The target was the UPF0122 protein F3D3_3408 from Eubacteriales.

Target sequence: MFEKKLRLVDLYDFYGKMLTDKQNETMDLYCNMDLSLGEISENLSISRQAVHDTIKRTDKALEKLEAQLGLYERFVSRQNDFNEILKLVEAFKEDHNEKHIDQIARIATKQVE

Starting minibinder sequence: PSLAELFANMSPVIQWVLQQLIQYDRSRKAGLTTEEMVAQVQEAGEEALRNLPLSPREQREIRERTEALKSIIRELA

Structure prediction before any mutation:
Amino acid sequence: MFEKKLRLVDLYDFYGKMLTDKQNETMDLYCNMDLSLGEISENLSISRQAVHDTIKRTDKALEKLEAQLGLYERFVSRQNDFNEILKLVEAFKEDHNEKHIDQIARIATKQVE
Amino acid sequence: PSLAELFANMSPVIQWVLQQLIQYDRSRKAGLTTEEMVAQVQEAGEEALRNLPLSPREQREIRERTEALKSIIRELA
Repeated sequence: MFEKKLRLVDLYDFYGKMLTDKQNETMDLYCNMDLSLGEISENLSISRQAVHDTIKRTDKALEKLEAQLGLYERFVSRQNDFNEILKLVEAFKEDHNEKHIDQIARIATKQVE
Repeated sequence: PSLAELFANMSPVIQWVLQQLIQYDRSRKAGLTTEEMVAQVQEAGEEALRNLPLSPREQREIRERTEALKSIIRELA
């Protein structure tokens, strides 16, 4: 369970409807059921290499969709900015430095755009 | 609702794109041809530009995503 798989799971959540039925069959087992390649191989009665090749090809397809549509990048950027705002609120509560308020306004303005 | 769905509700462009992915899935399963699905995306983009209160940046984004979606649908054919 590596960070690369976590990204793949999130991209699948956004773009899975653009994939073929065979890609969805494998990806549901891999992403939603968290099965190993061996378990998927047994489930679908195909070789482990065929499972690996399908996952790899599907990952490339999902990354191409993200490059064109950018849904996940926007989600992550918004989450990161909200987390930064929360940190600045806590910092202001501790030291009452109004520069934290200025930074909050700047980040919030960016996200409204 | 998933985080993706919550995020979509906060952005009219993202909400529109996700609706197009859902419609693609429905249209493909209903047996529409590639060109019928491309025409659906084109019309949906034109409708969004006419009917949604979009900023100039959001209008540009809808146009760009419309062309990207048409290209994606043809590639998937």

All structures and binding effects here are model predictions, and experiments might show otherwise.

## Trial 1: Ile22→Asp

Ile22, in the binder's second helix, lay against target Lys17. Changing it to aspartate was computed to be favorable, and the variant became the parent, the design on which further changes were made and judged. Asp22 formed a salt bridge with Lys17, probably gaining by offering the lysine an opposite charge instead of bare hydrocarbon.

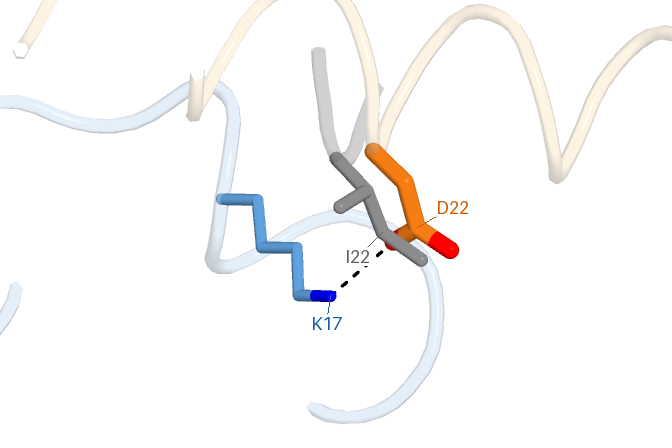
Ile22→Asp, with the old side chain in gray, the new one in orange and target Lys17 in blue. Each close-up shows one of several predicted models, with close polar atoms joined by dashes; the description keeps to bonds found in a majority of the models.

## Trial 2: Ile14→Ser

On the same helix, Ile14 packed against target Leu71 and Arg74. The serine variant scored above the parent and replaced it. Ser14 only grazed those residues, but binder Leu6 and Met10 now reached target Phe14. Removing bulk may have let the neighboring surfaces settle together.

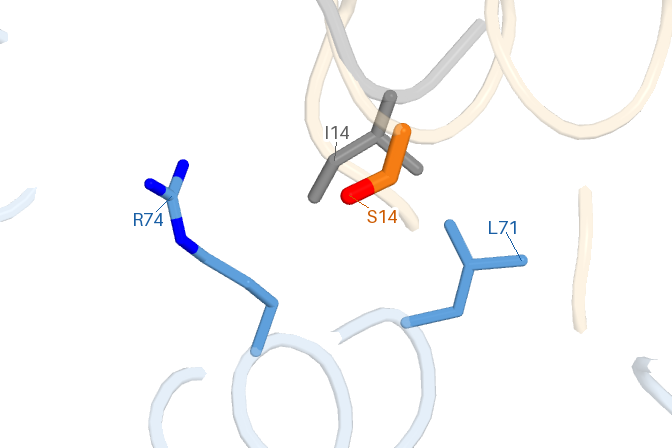
Ile14→Ser beside target Leu71 and Arg74.

## Trial 3: Ser14→Leu

Leucine replaced the serine that skimmed target Leu71 and Arg74. The modelled interaction got weaker, so serine stayed. Leu14 restored packing on both residues, but binder Leu6 lost target Phe14 and Phe75, and binder Asn9 lost its backbone hydrogen bond to target Arg78. Like isoleucine, leucine seemed to make local contact at the first helix's expense.

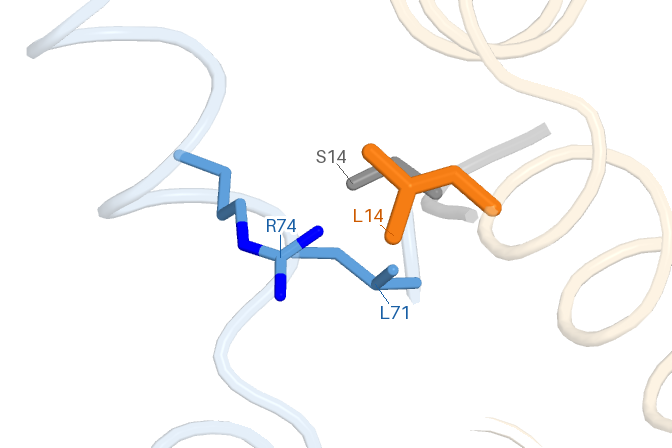
Ser14→Leu with target Leu71 and Arg74.

## Trial 4: Tyr24→Met

Binder Tyr24 rested on target Met18. The methionine variant was a poorer predicted binder and was dropped. Met24 still touched Met18, and contacts appeared elsewhere, although binder Leu6 left target Phe14. A flexible chain may have covered Met18 less effectively than the flat ring.

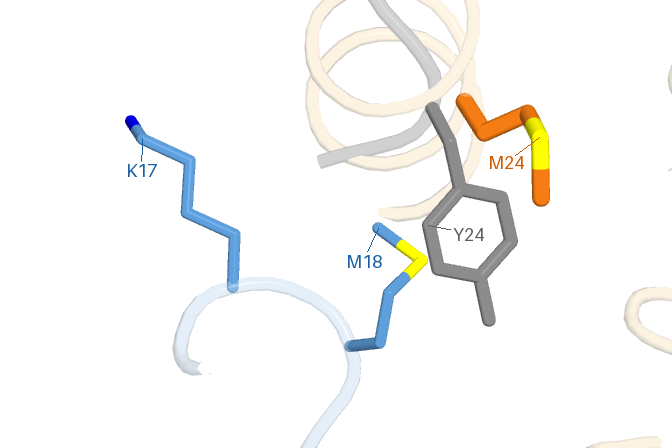
Tyr24→Met near target Lys17 and Met18.

## Trial 5: Leu21→Phe

Binder Leu21 contacted target Tyr15 and Met18. With phenylalanine, predicted binding was about the same, and the parent was kept. The ring held both contacts and extended to target Leu69 and Leu71, while binder Val17 lost target Leu69. Hydrophobic packing was apparently redistributed with little net gain.

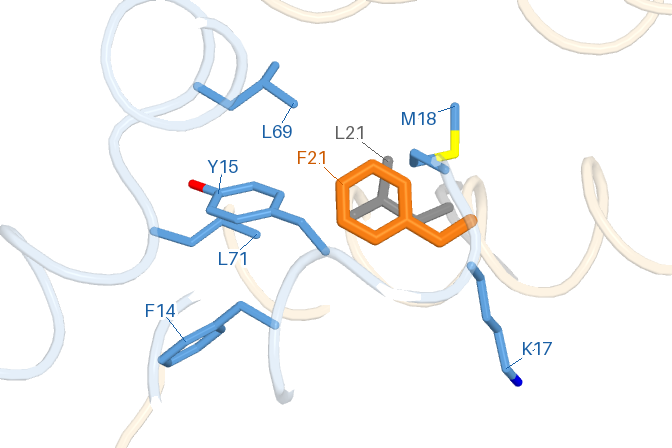
Leu21→Phe among target Tyr15, Met18, Leu69 and Leu71.

## Trial 6: Arg57→Lys + Glu75→His + Leu76→Phe

In the binder's fourth helix, Arg57 lay near target Arg74 and hydrogen-bonded to the backbone of target Glu113. Glu75 paired with target Lys64, and Leu76 brushed target Met18. The combination was computed to be unfavorable and was discarded. Phe76 packed against target Met18 and Leu65, but Lys57 hardly reached Glu113 and His75 had no steady partner. Lost polar contacts may have outweighed the added packing, though no single change could be blamed.

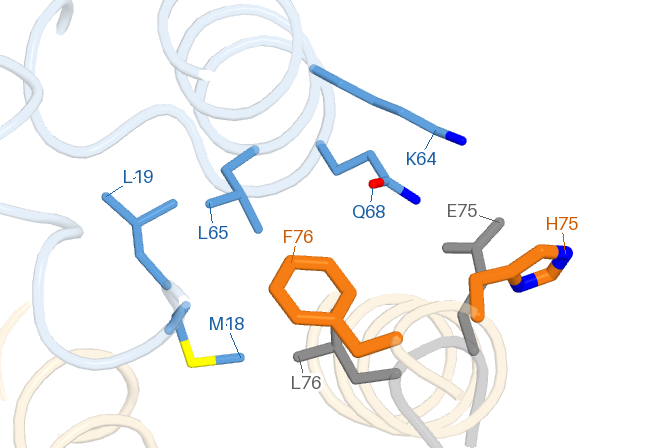
Leu76→Phe and Glu75→His with target Met18, Lys64 and Leu65.

## Trial 7: Arg28→Glu

Binder Arg28 made only glancing contact with target Lys17. Reversing its charge was computed to be neutral, and arginine remained. Glu28 found no lasting partner, suggesting that this position contributed little with either charge.

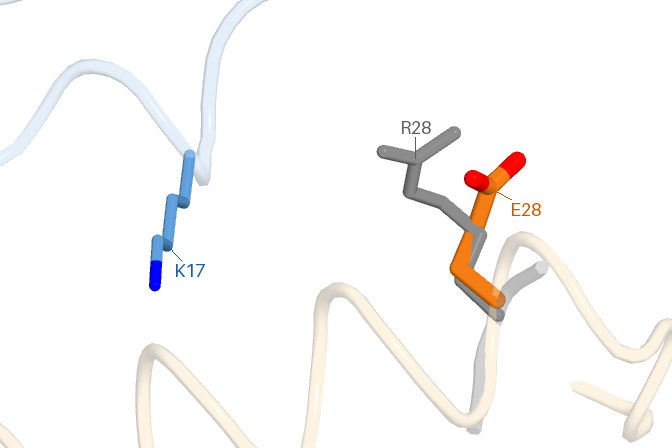
Arg28→Glu near target Lys17.

## Trial 8: Tyr24→Trp

The binder tyrosine lying on target Met18 was exchanged for a larger aromatic residue. This change was expected to reduce affinity and was not retained. Trp24 still packed there, so the contacts did not explain the loss. Together with the methionine result, it suggested a preference for tyrosine's size or hydroxyl group.

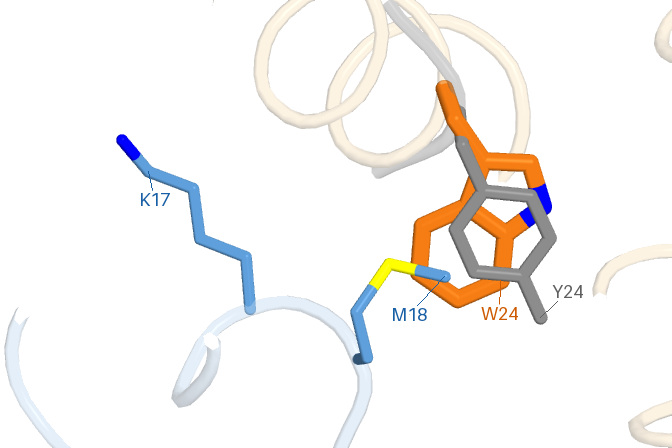
Tyr24→Trp beside target Lys17 and Met18.

## Trial 9: Leu76→Lys

Binder Leu76 lightly touched target Met18. The lysine variant scored level with the parent, which stood. Lys76 packed against Met18 and hydrogen-bonded to its backbone, while binder Leu6 lost target Phe14. That loss, or the cost of drawing a charged group out of water, may have offset the new bond.

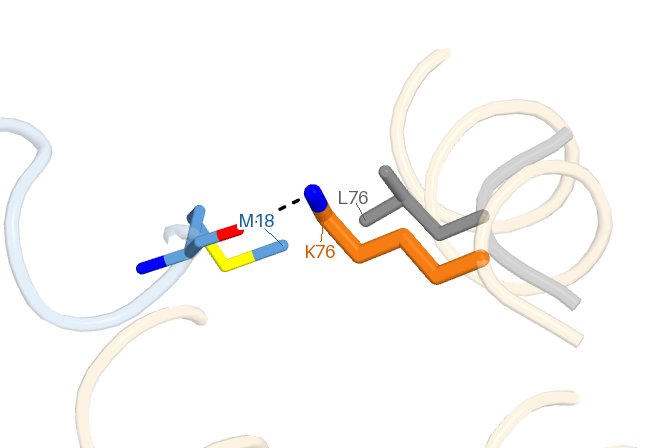
Leu76→Lys at target Met18.

## Trial 10: Met10→Phe

Met10, in a binder loop, contacted target Phe14 and Leu71. Phenylalanine left the modelled interaction essentially unchanged and was not adopted. Phe10 instead engaged target Arg78 through packing and a backbone hydrogen bond. Binder Ala4 and Phe7 took over from Leu6 on target Phe14 and Phe75, suggesting an alternative fit of similar quality.

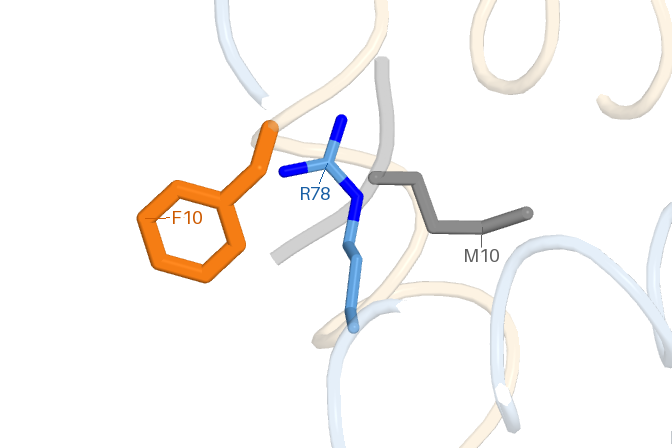
Met10→Phe near target Arg78, with the old binder superimposed on the new pose.

## Trial 11: Val17→Met

Binder Val17 sat against target Leu69 and Leu71. With methionine the design scored below the parent, so valine was kept. Met17 held only Leu71. Binder Leu6 and Met10 lost target Phe14, while binder Leu3 gained contacts there and nearby. The longer side chain may have fitted poorly where compact valine spanned both leucines.

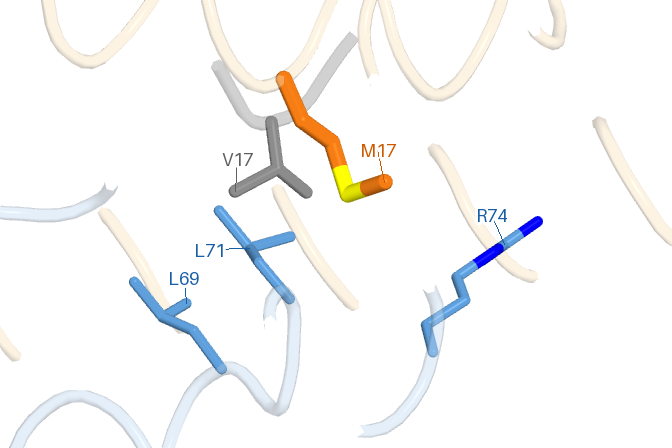
Val17→Met with target Leu69, Leu71 and Arg74.

## Trial 12: Arg65→His

Binder Arg65 packed against target Leu69 and hydrogen-bonded to its backbone, close to the like charge of target Arg74. Histidine was expected to leave affinity much as it was, and the parent remained. His65 kept the packing, and both it and binder Ser14 hydrogen-bonded to Arg74. Losing the backbone bond and binder Glu61's salt bridge to Arg74 plausibly balanced these bonds and the reduced repulsion.

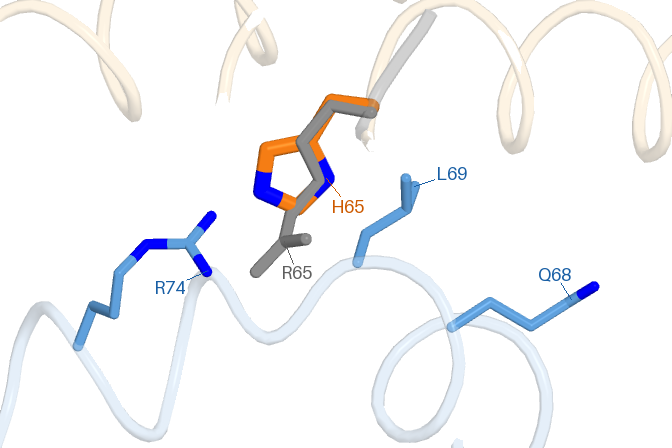
Arg65→His beside target Gln68, Leu69 and Arg74.

## Trial 13: Leu6→Asn

Leu6, in the binder's first helix, touched target Phe14 and Phe75. Asparagine gave a better predicted binder, which became the parent. Asn6 retained Phe75, and binder Leu3 took up Phe14. Binder Ser11 and Ser55 gained hydrogen bonds to target Arg74 and the target Glu113 backbone, respectively. The benefit probably arose from these wider adjustments.

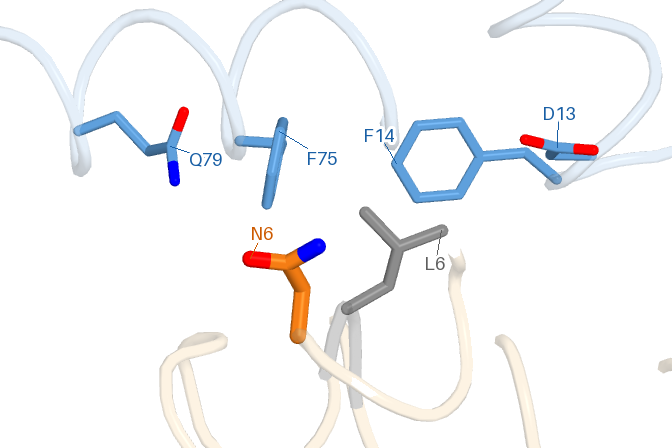
Leu6→Asn near target Phe14 and Phe75.

## Trial 14: Asn6→Tyr

Binder Asn6, resting on target Phe75, was changed to tyrosine. The modelled interaction weakened, and asparagine stayed. Tyr6 hydrogen-bonded to target Asp10 and contacted target Asp13, Phe14 and Phe75. However, binder Leu3, Leu18 and Asp22 lost packing on target Phe14, Leu71 and Lys17, respectively. A large residue here seemed to disturb the fit elsewhere.

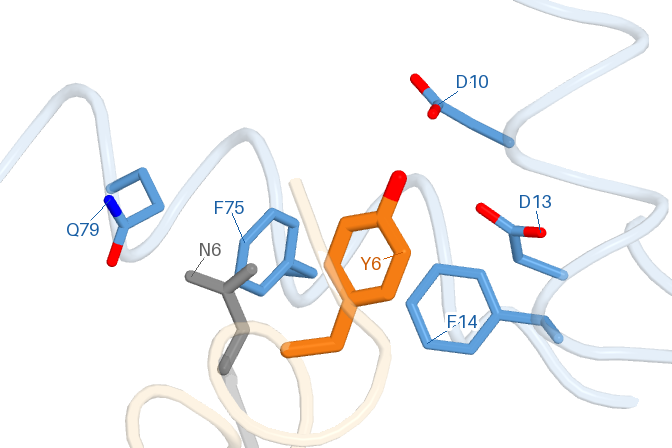
Asn6→Tyr among target Asp10, Asp13, Phe14 and Phe75.

## Trial 15: Leu21→Phe + Glu61→Arg + Leu76→Phe

Binder Leu21 touched target Tyr15 and Met18, Glu61 paired with target Arg74, and Leu76 lay on target Met18. The variant scored far below the parent and was set aside. Both phenylalanines widened their hydrophobic contacts, but Arg61 put a positive charge beside Arg74. Turning attraction into repulsion was a likely contributor, although it was not tested alone, and only Leu21→Phe had separately appeared neutral.

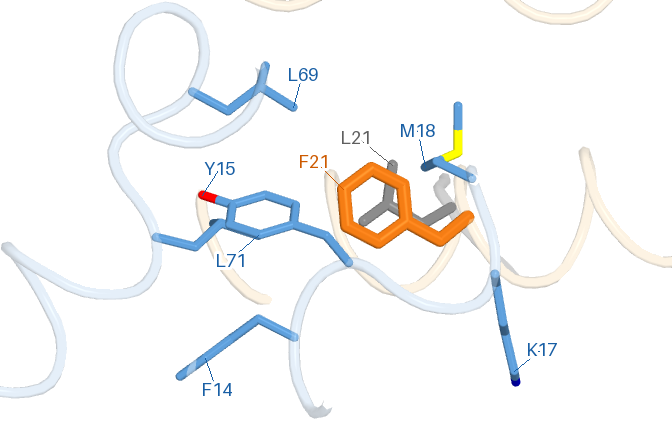
Leu21→Phe with target Tyr15, Met18, Leu69 and Leu71.

## Trial 16: Arg57→Leu

Binder Arg57 leaned on target Glu113. Leucine made no appreciable difference to predicted binding and was not carried forward. Leu57 kept the contact, while binder Ser55 lost its hydrogen bond to the Glu113 backbone. Positive charge at position 57 therefore seemed dispensable.

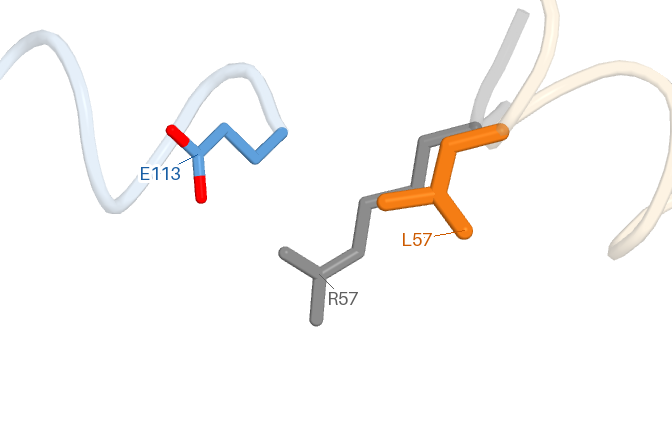
Arg57→Leu at target Glu113.

## Trial 17: Met10→Val + Glu61→Asp + Ile72→Tyr

Binder Met10 contacted target Phe14 and Phe75, Glu61 paired with target Arg74, and Ile72 nestled against target Leu65, Gln68 and Leu69. Together the changes were expected to reduce affinity, leaving the parent in place. Val10 shifted to target Arg78, Asp61 had no stable contact, and Tyr72 met target Met18 and Leu65. Disrupted packing and aspartate's shorter reach were both plausible causes, but could not be separated.

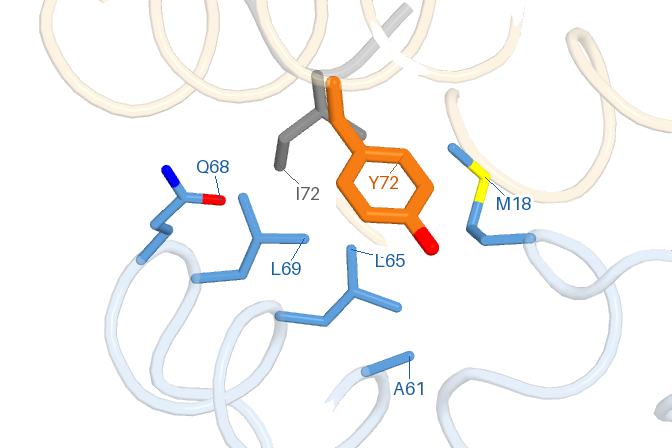
Ile72→Tyr among target Met18, Leu65, Gln68 and Leu69.

## Trial 18: Ser14→Thr + Leu21→Ile + Glu61→Phe

Binder Ser14 grazed target Leu71 and Arg74, Leu21 contacted target Tyr15 and Met18, and Glu61 formed its salt bridge with target Arg74. The modelled interaction got stronger, and all three changes were kept. Thr14 hydrogen-bonded to Arg74, Phe61 packed against the same arginine, and Ile21 preserved leucine's contacts. Binder Ile72 also reached target Met18. A hydroxyl and an aromatic face may have suited the arginine's flat, charged group, though the gain could be credited only to the set.

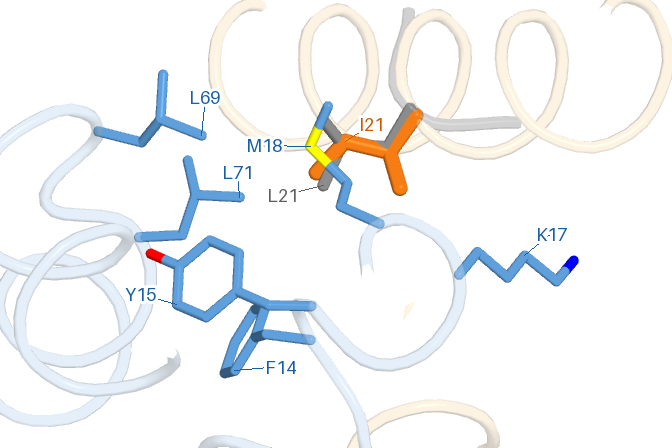
Leu21→Ile beside target Tyr15 and Met18.

## The resulting design

The variant from trial 18 was the best of the series and a far better predicted binder than the start. It differed by Leu6→Asn + Ile14→Thr + Leu21→Ile + Ile22→Asp + Glu61→Phe, and its interface was modelled with confidence.

Final sequence: PSLAENFANMSPVTQWVLQQIDQYDRSRKAGLTTEEMVAQVQEAGEEALRNLPLSPREQRFIRERTEALKSIIRELA

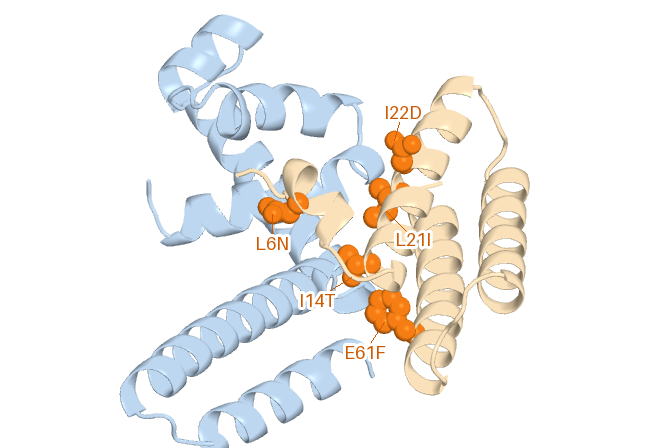
The final complex, with the target in pale blue, the binder in pale orange and side chains that differ from the start as orange spheres.

The predictions favored a binder that covered the target's hydrophobic surface, notably Phe14, Tyr15, Met18, Leu65, Leu69 and Leu71, with moderately sized aliphatic side chains at binder positions 17, 18, 21 and 72. Binder Leu3 and Met10 added cover on target Phe14, and tyrosine at position 24 was preferred against target Met18.

Around this core, the models favored aspartate at binder position 22 opposite target Lys17, and small polar residues at positions 6 and 14. In the best design, target Arg74 met binder Thr14 and Phe61, while binder Glu75 kept its salt bridge with target Lys64. Binder positions 28, 57 and 65 tolerated the single changes tried.

The predictions argued against large hydrophobic residues at binder positions 6 and 14, methionine at 17, and methionine or tryptophan at 24. Less certainly, since they appeared only in combinations, arginine or aspartate at 61, tyrosine at 72 and phenylalanine at 76 were also best avoided. Extra contacts from a larger side chain were a poor guide to predicted affinity when neighboring residues lost their own.